The binder covered a mostly β-strand surface on a transthyretin-like family protein from Trichinellida. This face of the target offered a tryptophan and neighboring threonines, bordered by acidic side chains. The binder was a 63-residue minibinder that met it with helices 1 and 3 and an N-terminal loop.

Target sequence: MRFRVFILFTLTIIHTITPSEGRTRCVKAIGKLICKANATHAVDVEIELFDDDGFLNPDDQMGWTTSNDDGTFHVEGCGYDFLSDPDPYLKIWHACGGGSHRYYRTPIQMIFQPEVNDFGEIVLDQE

Starting binder: PPSEYLRQPPTPRERRVLQRGIARARASGSPRAQAIAEEMQRLIDQGGPRLEIHRLLKEAEAA

Predicted starting complex, target first:
Amino acid sequence: MRFRVFILFTLTIIHTITPSEGRTRCVKAIGKLICKANATHAVDVEIELFDDDGFLNPDDQMGWTTSNDDGTFHVEGCGYDFLSDPDPYLKIWHACGGGSHRYYRTPIQMIFQPEVNDFGEIVLDQE
Amino acid sequence: PPSEYLRQPPTPRERRVLQRGIARARASGSPRAQAIAEEMQRLIDQGGPRLEIHRLLKEAEAA
């Protein structure tokens, strides 16, 4: 009887301390794509912005854009996360050097910057 | 909820890339990919949101 009451009380506490409301967190990411083999292969390239939602959750796509004539890009997006800042990374759909399109996936940005996350120069045909 | 940027229509440069994808889906020989291409075109013409049109593109490529 006392053990059952303790279990019910514990479950009630868990429900009241696990907030149901998340927060919208927005990311702005910039960078420049480089294709050494052919600079035109860095133009009009699709950049997908993702939030790494941790081990057990699928990553959410927060944004999408295409690169400019000089390979630069600026992509924005918002994710829904109530526990932590976003862990942004990029997926880049390119055919640098020719052949079939393929994804280049950046490392996760380890230090979140809410105004602008600079991924720097991304060399698509790295040796 | 998606950011306002994602609800805006694609830019002219983004639209060019999406139109290339529509052309590929129309030529694919897949009735599903062709149907998705027509939905994408309709959304582009109506000024629909860039994120939804891009997600349709990826669905068409997988069809």

All complexes were modeled, and every binding outcome was predicted from them rather than measured. Each design was compared with the baseline, the best binder up to that point.

## Design 1: H54S

H54S, in helix 3, came out ahead in the prediction and became the baseline. Histidine had hydrogen-bonded to target E46, Q61 and W64 and rested against E48 and W64. Serine kept only the Q61 bond and the W64 packing, while binder R55 gained contact with target Q61. A smaller side chain may have let the helix settle more comfortably.

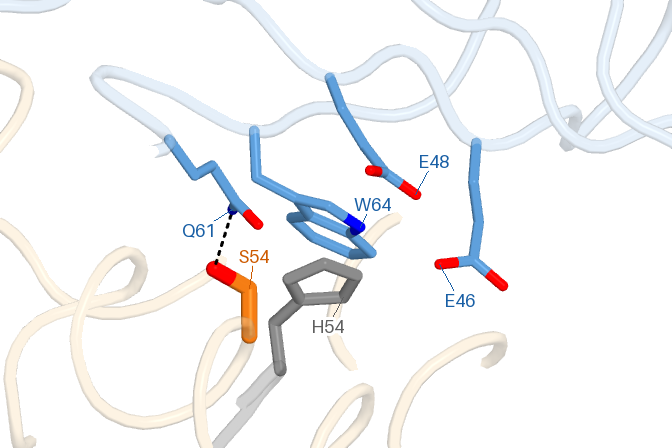
H54S (old side chain gray, new orange) with target E46, E48, Q61 and W64 (blue). Throughout, dashed lines are the polar contacts of just the one model drawn; the text goes by what most predictions agree on, which may be fewer bonds.

## Design 2: V17Y

V17Y, in helix 1, was predicted to boost binding and was carried forward. Like valine, tyrosine lay against target D44, E46, W64 and T66, but it added a hydrogen bond to E46. Its ring and hydroxyl plausibly suited this mixed aromatic and acidic patch. Elsewhere, binder R50 gained contact with target W64, binder E14 lost target T66, and binder S54 and R55 lost target Q61.

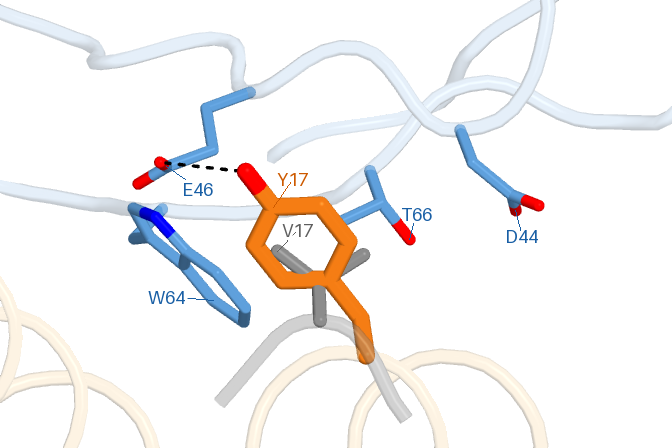
V17Y with target D44, E46, W64 and T66.

## Design 3: Y17E

With Y17E, the design was expected to be a much weaker binder. It adopted a different pose, in which glutamate touched target C78 and made none of tyrosine's contacts. Repulsion from target D44 and E46 probably compounded the loss of the ring.

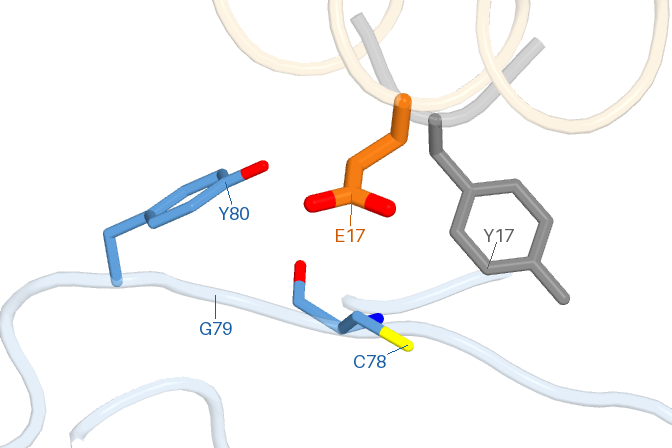
Y17E near target C78, G79 and Y80, with the old binder overlaid on the new pose.

## Design 4: R13A and K58R

Together, R13A and K58R came out behind in the prediction. In helix 1, R13 had formed salt bridges with target D44 and D69 and leaned on N68; alanine only grazed target T66. In helix 3, R58 kept lysine's salt bridge to target E48 but traded that to E46 for a hydrogen bond to target Y103. Losing R13's charge was a plausible cost, though neither substitution was tested alone.

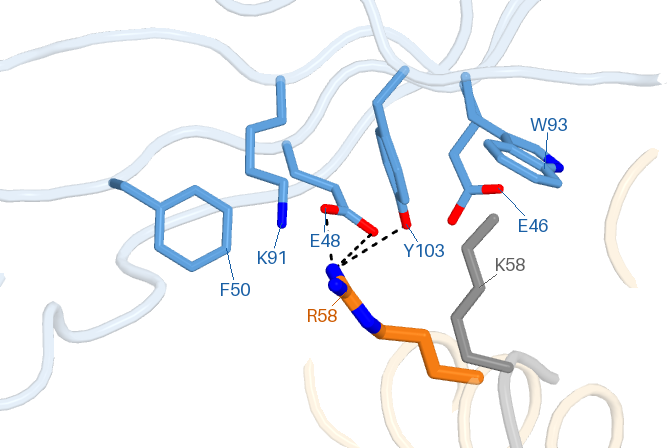
K58R with target E46, E48, W93 and Y103.

## Design 5: R20Y

R20Y, in helix 1, was predicted to diminish binding sharply. Arginine's salt bridge to target D44 disappeared, tyrosine found no lasting partner, and the binder took another pose. That charge pair may have helped position the helix.

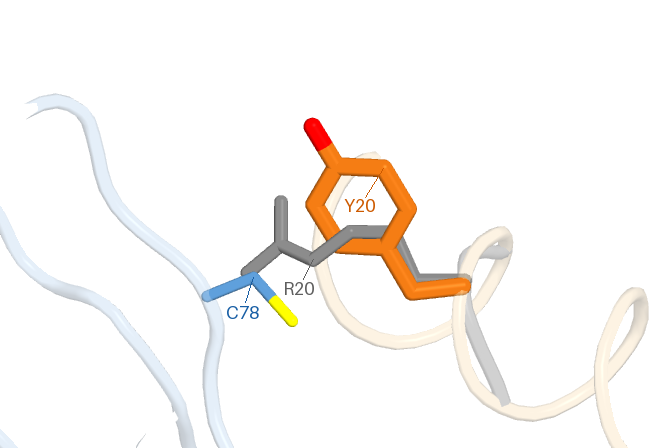
R20Y near target C78, with the old binder overlaid on the new pose.

## Design 6: P1N

P1N left predicted binding essentially unchanged and was not kept. At the tip of the binder's N-terminal loop, neither proline nor asparagine engaged the target consistently.

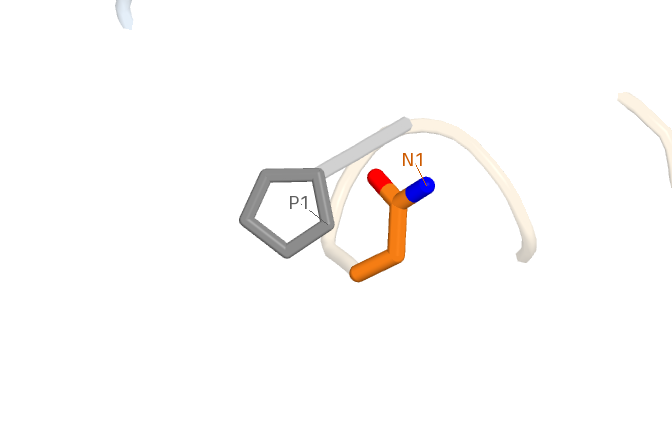
P1N, with the old binder overlaid on the new pose and no target residue close enough to draw.

## Design 7: E14D and Y17W

The pairing of E14D with Y17W fell far behind in the prediction, and the binder could not be placed reliably. In the baseline's helix 1, E14 had packed against target W64 and T65 and hydrogen-bonded to T65, while binder Y17 bonded to target E46. Aspartate may have been too short or tryptophan too bulky, but their effects could not be separated.

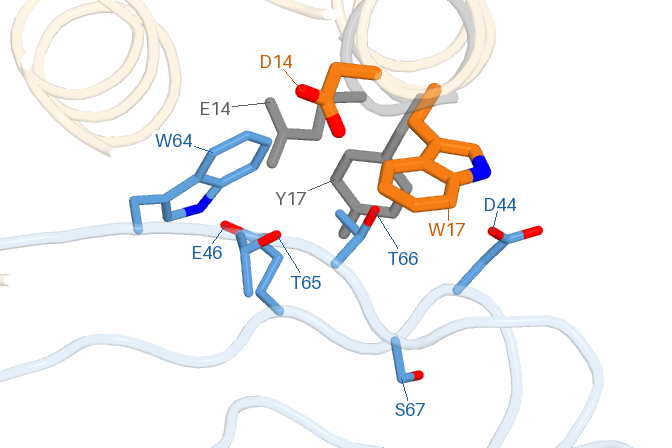
E14D and Y17W overlaid on the earlier pose, with target D44, E46, W64, T65 and T66.

## Design 8: L51V and S54F

L51V with S54F was expected to give a far weaker binder, and its position on the target was uncertain. These helix 3 residues had touched target Q61 and G63 through the leucine and target W64 through the serine. Phenylalanine might have crowded that tryptophan, or valine might have lacked leucine's reach; neither could be singled out.

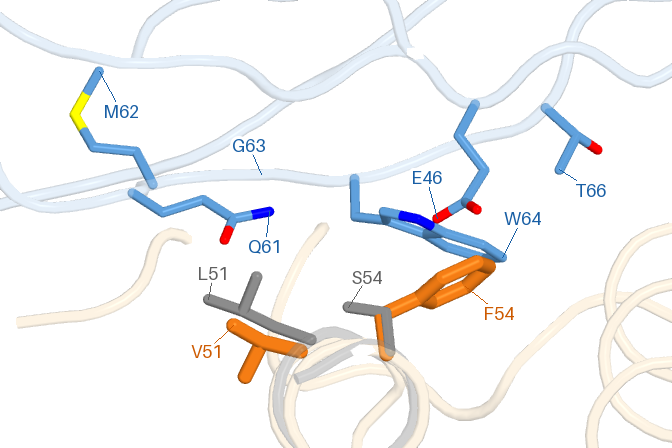
L51V and S54F overlaid on the earlier pose, with target Q61, G63 and W64.

## Design 9: L6T and R50Q

Together, L6T and R50Q came out ahead in the prediction, and both joined H54S and V17Y in the baseline. In the binder's loop, L6 had rested on target C78; threonine only brushed target M62 and C78, while binder Y5 gained contact with that cysteine. In helix 3, Q50 retained arginine's packing against target W64 and added a hydrogen bond to its backbone. An amide pairing with the strand could explain the gain, but neither substitution was isolated.

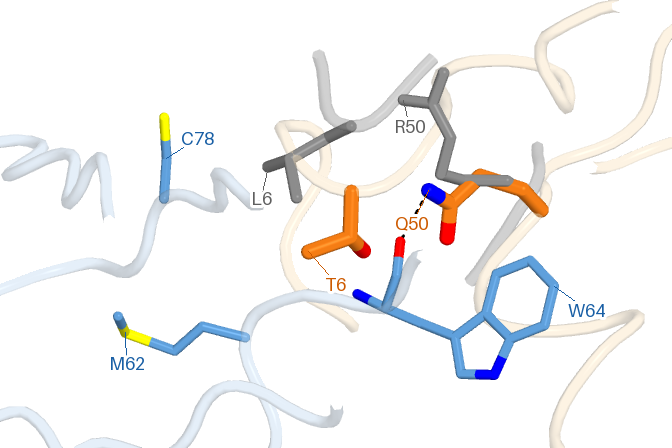
L6T and R50Q with target M62, W64 and C78.

## Design 10: S3T

S3T finished about level with the baseline in the prediction, so serine stayed. This loop residue had hydrogen-bonded to the backbone of target C78, whereas threonine made no persistent contact. The bond apparently contributed little.

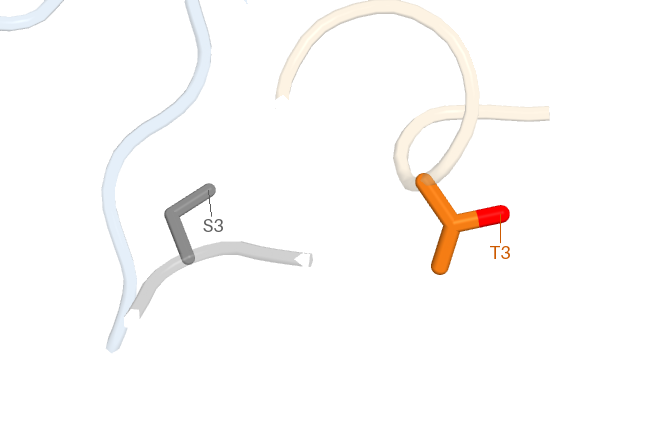
S3T, with the old binder overlaid on the new pose and no target residue near enough to show.

## Design 11: E14Q

E14Q was predicted to diminish binding greatly. Glutamine still touched target W64 and bonded to its backbone, but lost glutamate's packing and hydrogen bond with target T65. The pose shifted, and binder R13 exchanged its salt bridges with target D44 and D69 for hydrogen bonds to target T66 and N68. The carboxylate seemed to hold helix 1 in register.

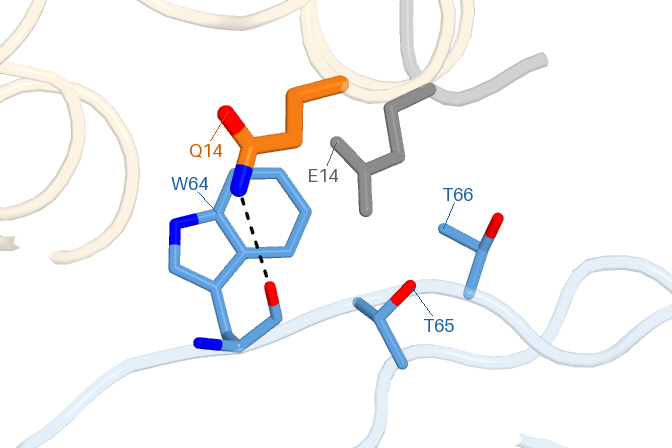
E14Q with target W64, T65 and T66.

## Design 12: L51Y

The prediction put L51Y far behind the baseline. Tyrosine lay against target Q61 and G63 just as leucine had, so the contacts did not explain the drop.

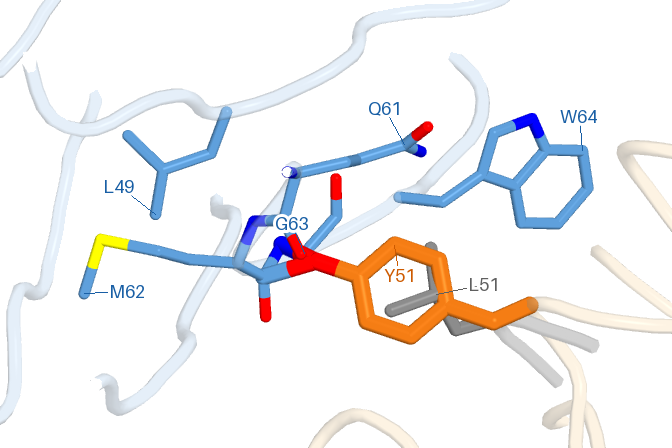
L51Y with target Q61, M62, G63 and W64.

## Design 13: L51R

L51R was expected to make a weaker binder. Arginine kept contact with target Q61 but lost G63, and binder Q50 lost its bond to the backbone of target W64. This came despite a new hydrogen bond from binder S54 to target W64, contact between binder K58 and target Y103, and relief of the like-charge approach between binder E61 and target E46. Leucine's compact, nonpolar shape may have fitted better over the glycine.

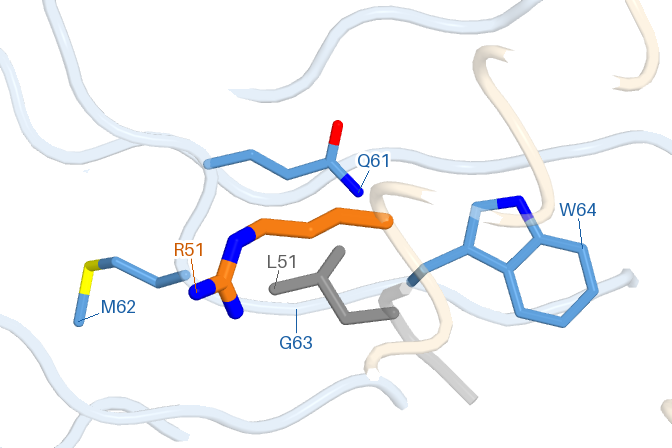
L51R with target Q61, M62, G63 and W64.

## Design 14: K58F

K58F came out behind in the prediction. Lysine had formed salt bridges with target E46 and E48 and lain against W93, whereas phenylalanine merely skimmed target Y103. Binder Q50 also lost its packing against target W64. Although binder E61 no longer sat near target E46, removing a positive charge from this acidic patch probably cost more.

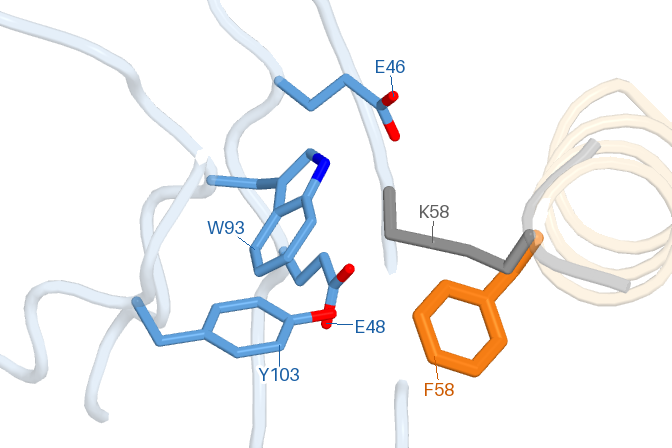
K58F with target E46, E48, W93 and Y103.

## Design 15: Y17R

A much weaker binder was expected from Y17R. Arginine formed a salt bridge with target E46 and still touched W64 and T66, but no longer D44. Binder Y5 lost target C78, and binder K58 lost target W93. Complementary charge apparently could not replace the fit of tyrosine's ring.

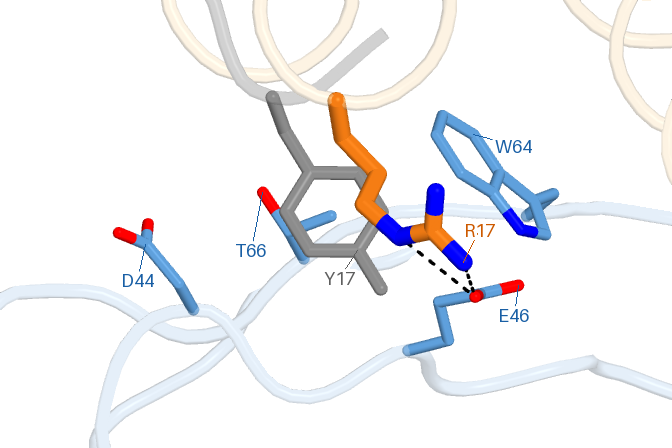
Y17R with target D44, E46, W64 and T66.

## Design 16: E14I

E14I was predicted to diminish binding severely, and no dependable pose emerged. Isoleucine's side chain could not reproduce glutamate's hydrogen bond to target T65. As with E14Q, this suggested a specific need for the carboxylate.

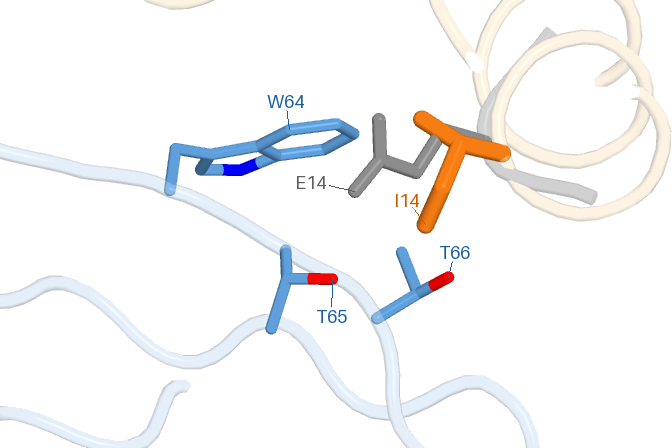
E14I overlaid on the earlier pose, with target W64, T65 and T66.

## Design 17: Y17E

Y17E, now on the baseline carrying T6 and Q50, again fell far behind in the prediction. This time the binder's placement was unresolved. Replacing tyrosine's packing and hydrogen bond with a negative charge beside target D44 and E46 remained the likely cause.

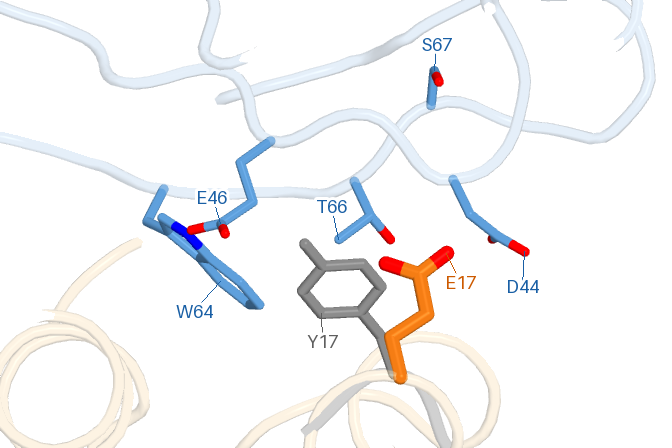
Y17E overlaid on the earlier pose, with target D44, E46, W64 and T66.

## The best design

Design 9, carrying L6T, V17Y, R50Q and H54S, was the best overall. It was expected to be a far stronger binder than the starting design, and its interface was modeled with confidence.

Final binder: PPSEYTRQPPTPRERRYLQRGIARARASGSPRAQAIAEEMQRLIDQGGPQLEISRLLKEAEAA

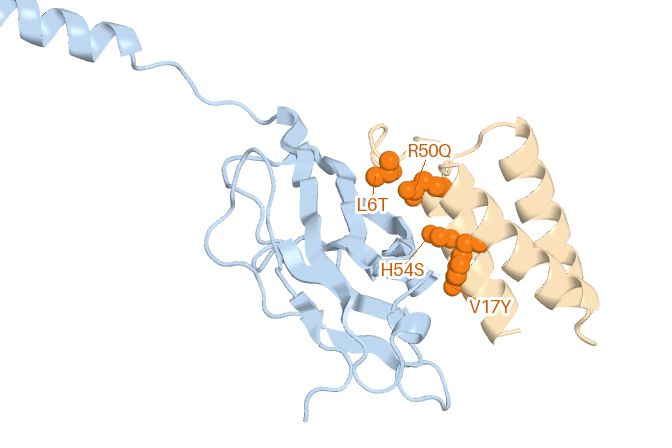
The final complex, with the target pale blue, the binder pale orange and the substituted side chains as orange spheres.

## What this target wants from a binder

The predictions favored positive side chains facing the acidic border: binder R13 at target D44 and D69, binder R20 at target D44, and binder K58 at target E46 and E48. Support for R13 was less direct, since it was never changed alone. Over the strands, they favored glutamate at binder position 14, bonding to target T65, and tyrosine at 17, covering target W64 while bonding to E46. Helix 3 did best with leucine at 51 and a small serine at 54; glutamine at 50 was favored in combination with threonine at 6.

The predictions argued against glutamate or arginine at binder position 17, glutamine or isoleucine at 14, aromatic replacements for R20 or K58, and larger residues at 51. The substitutions tried at positions 1 and 3 made little difference.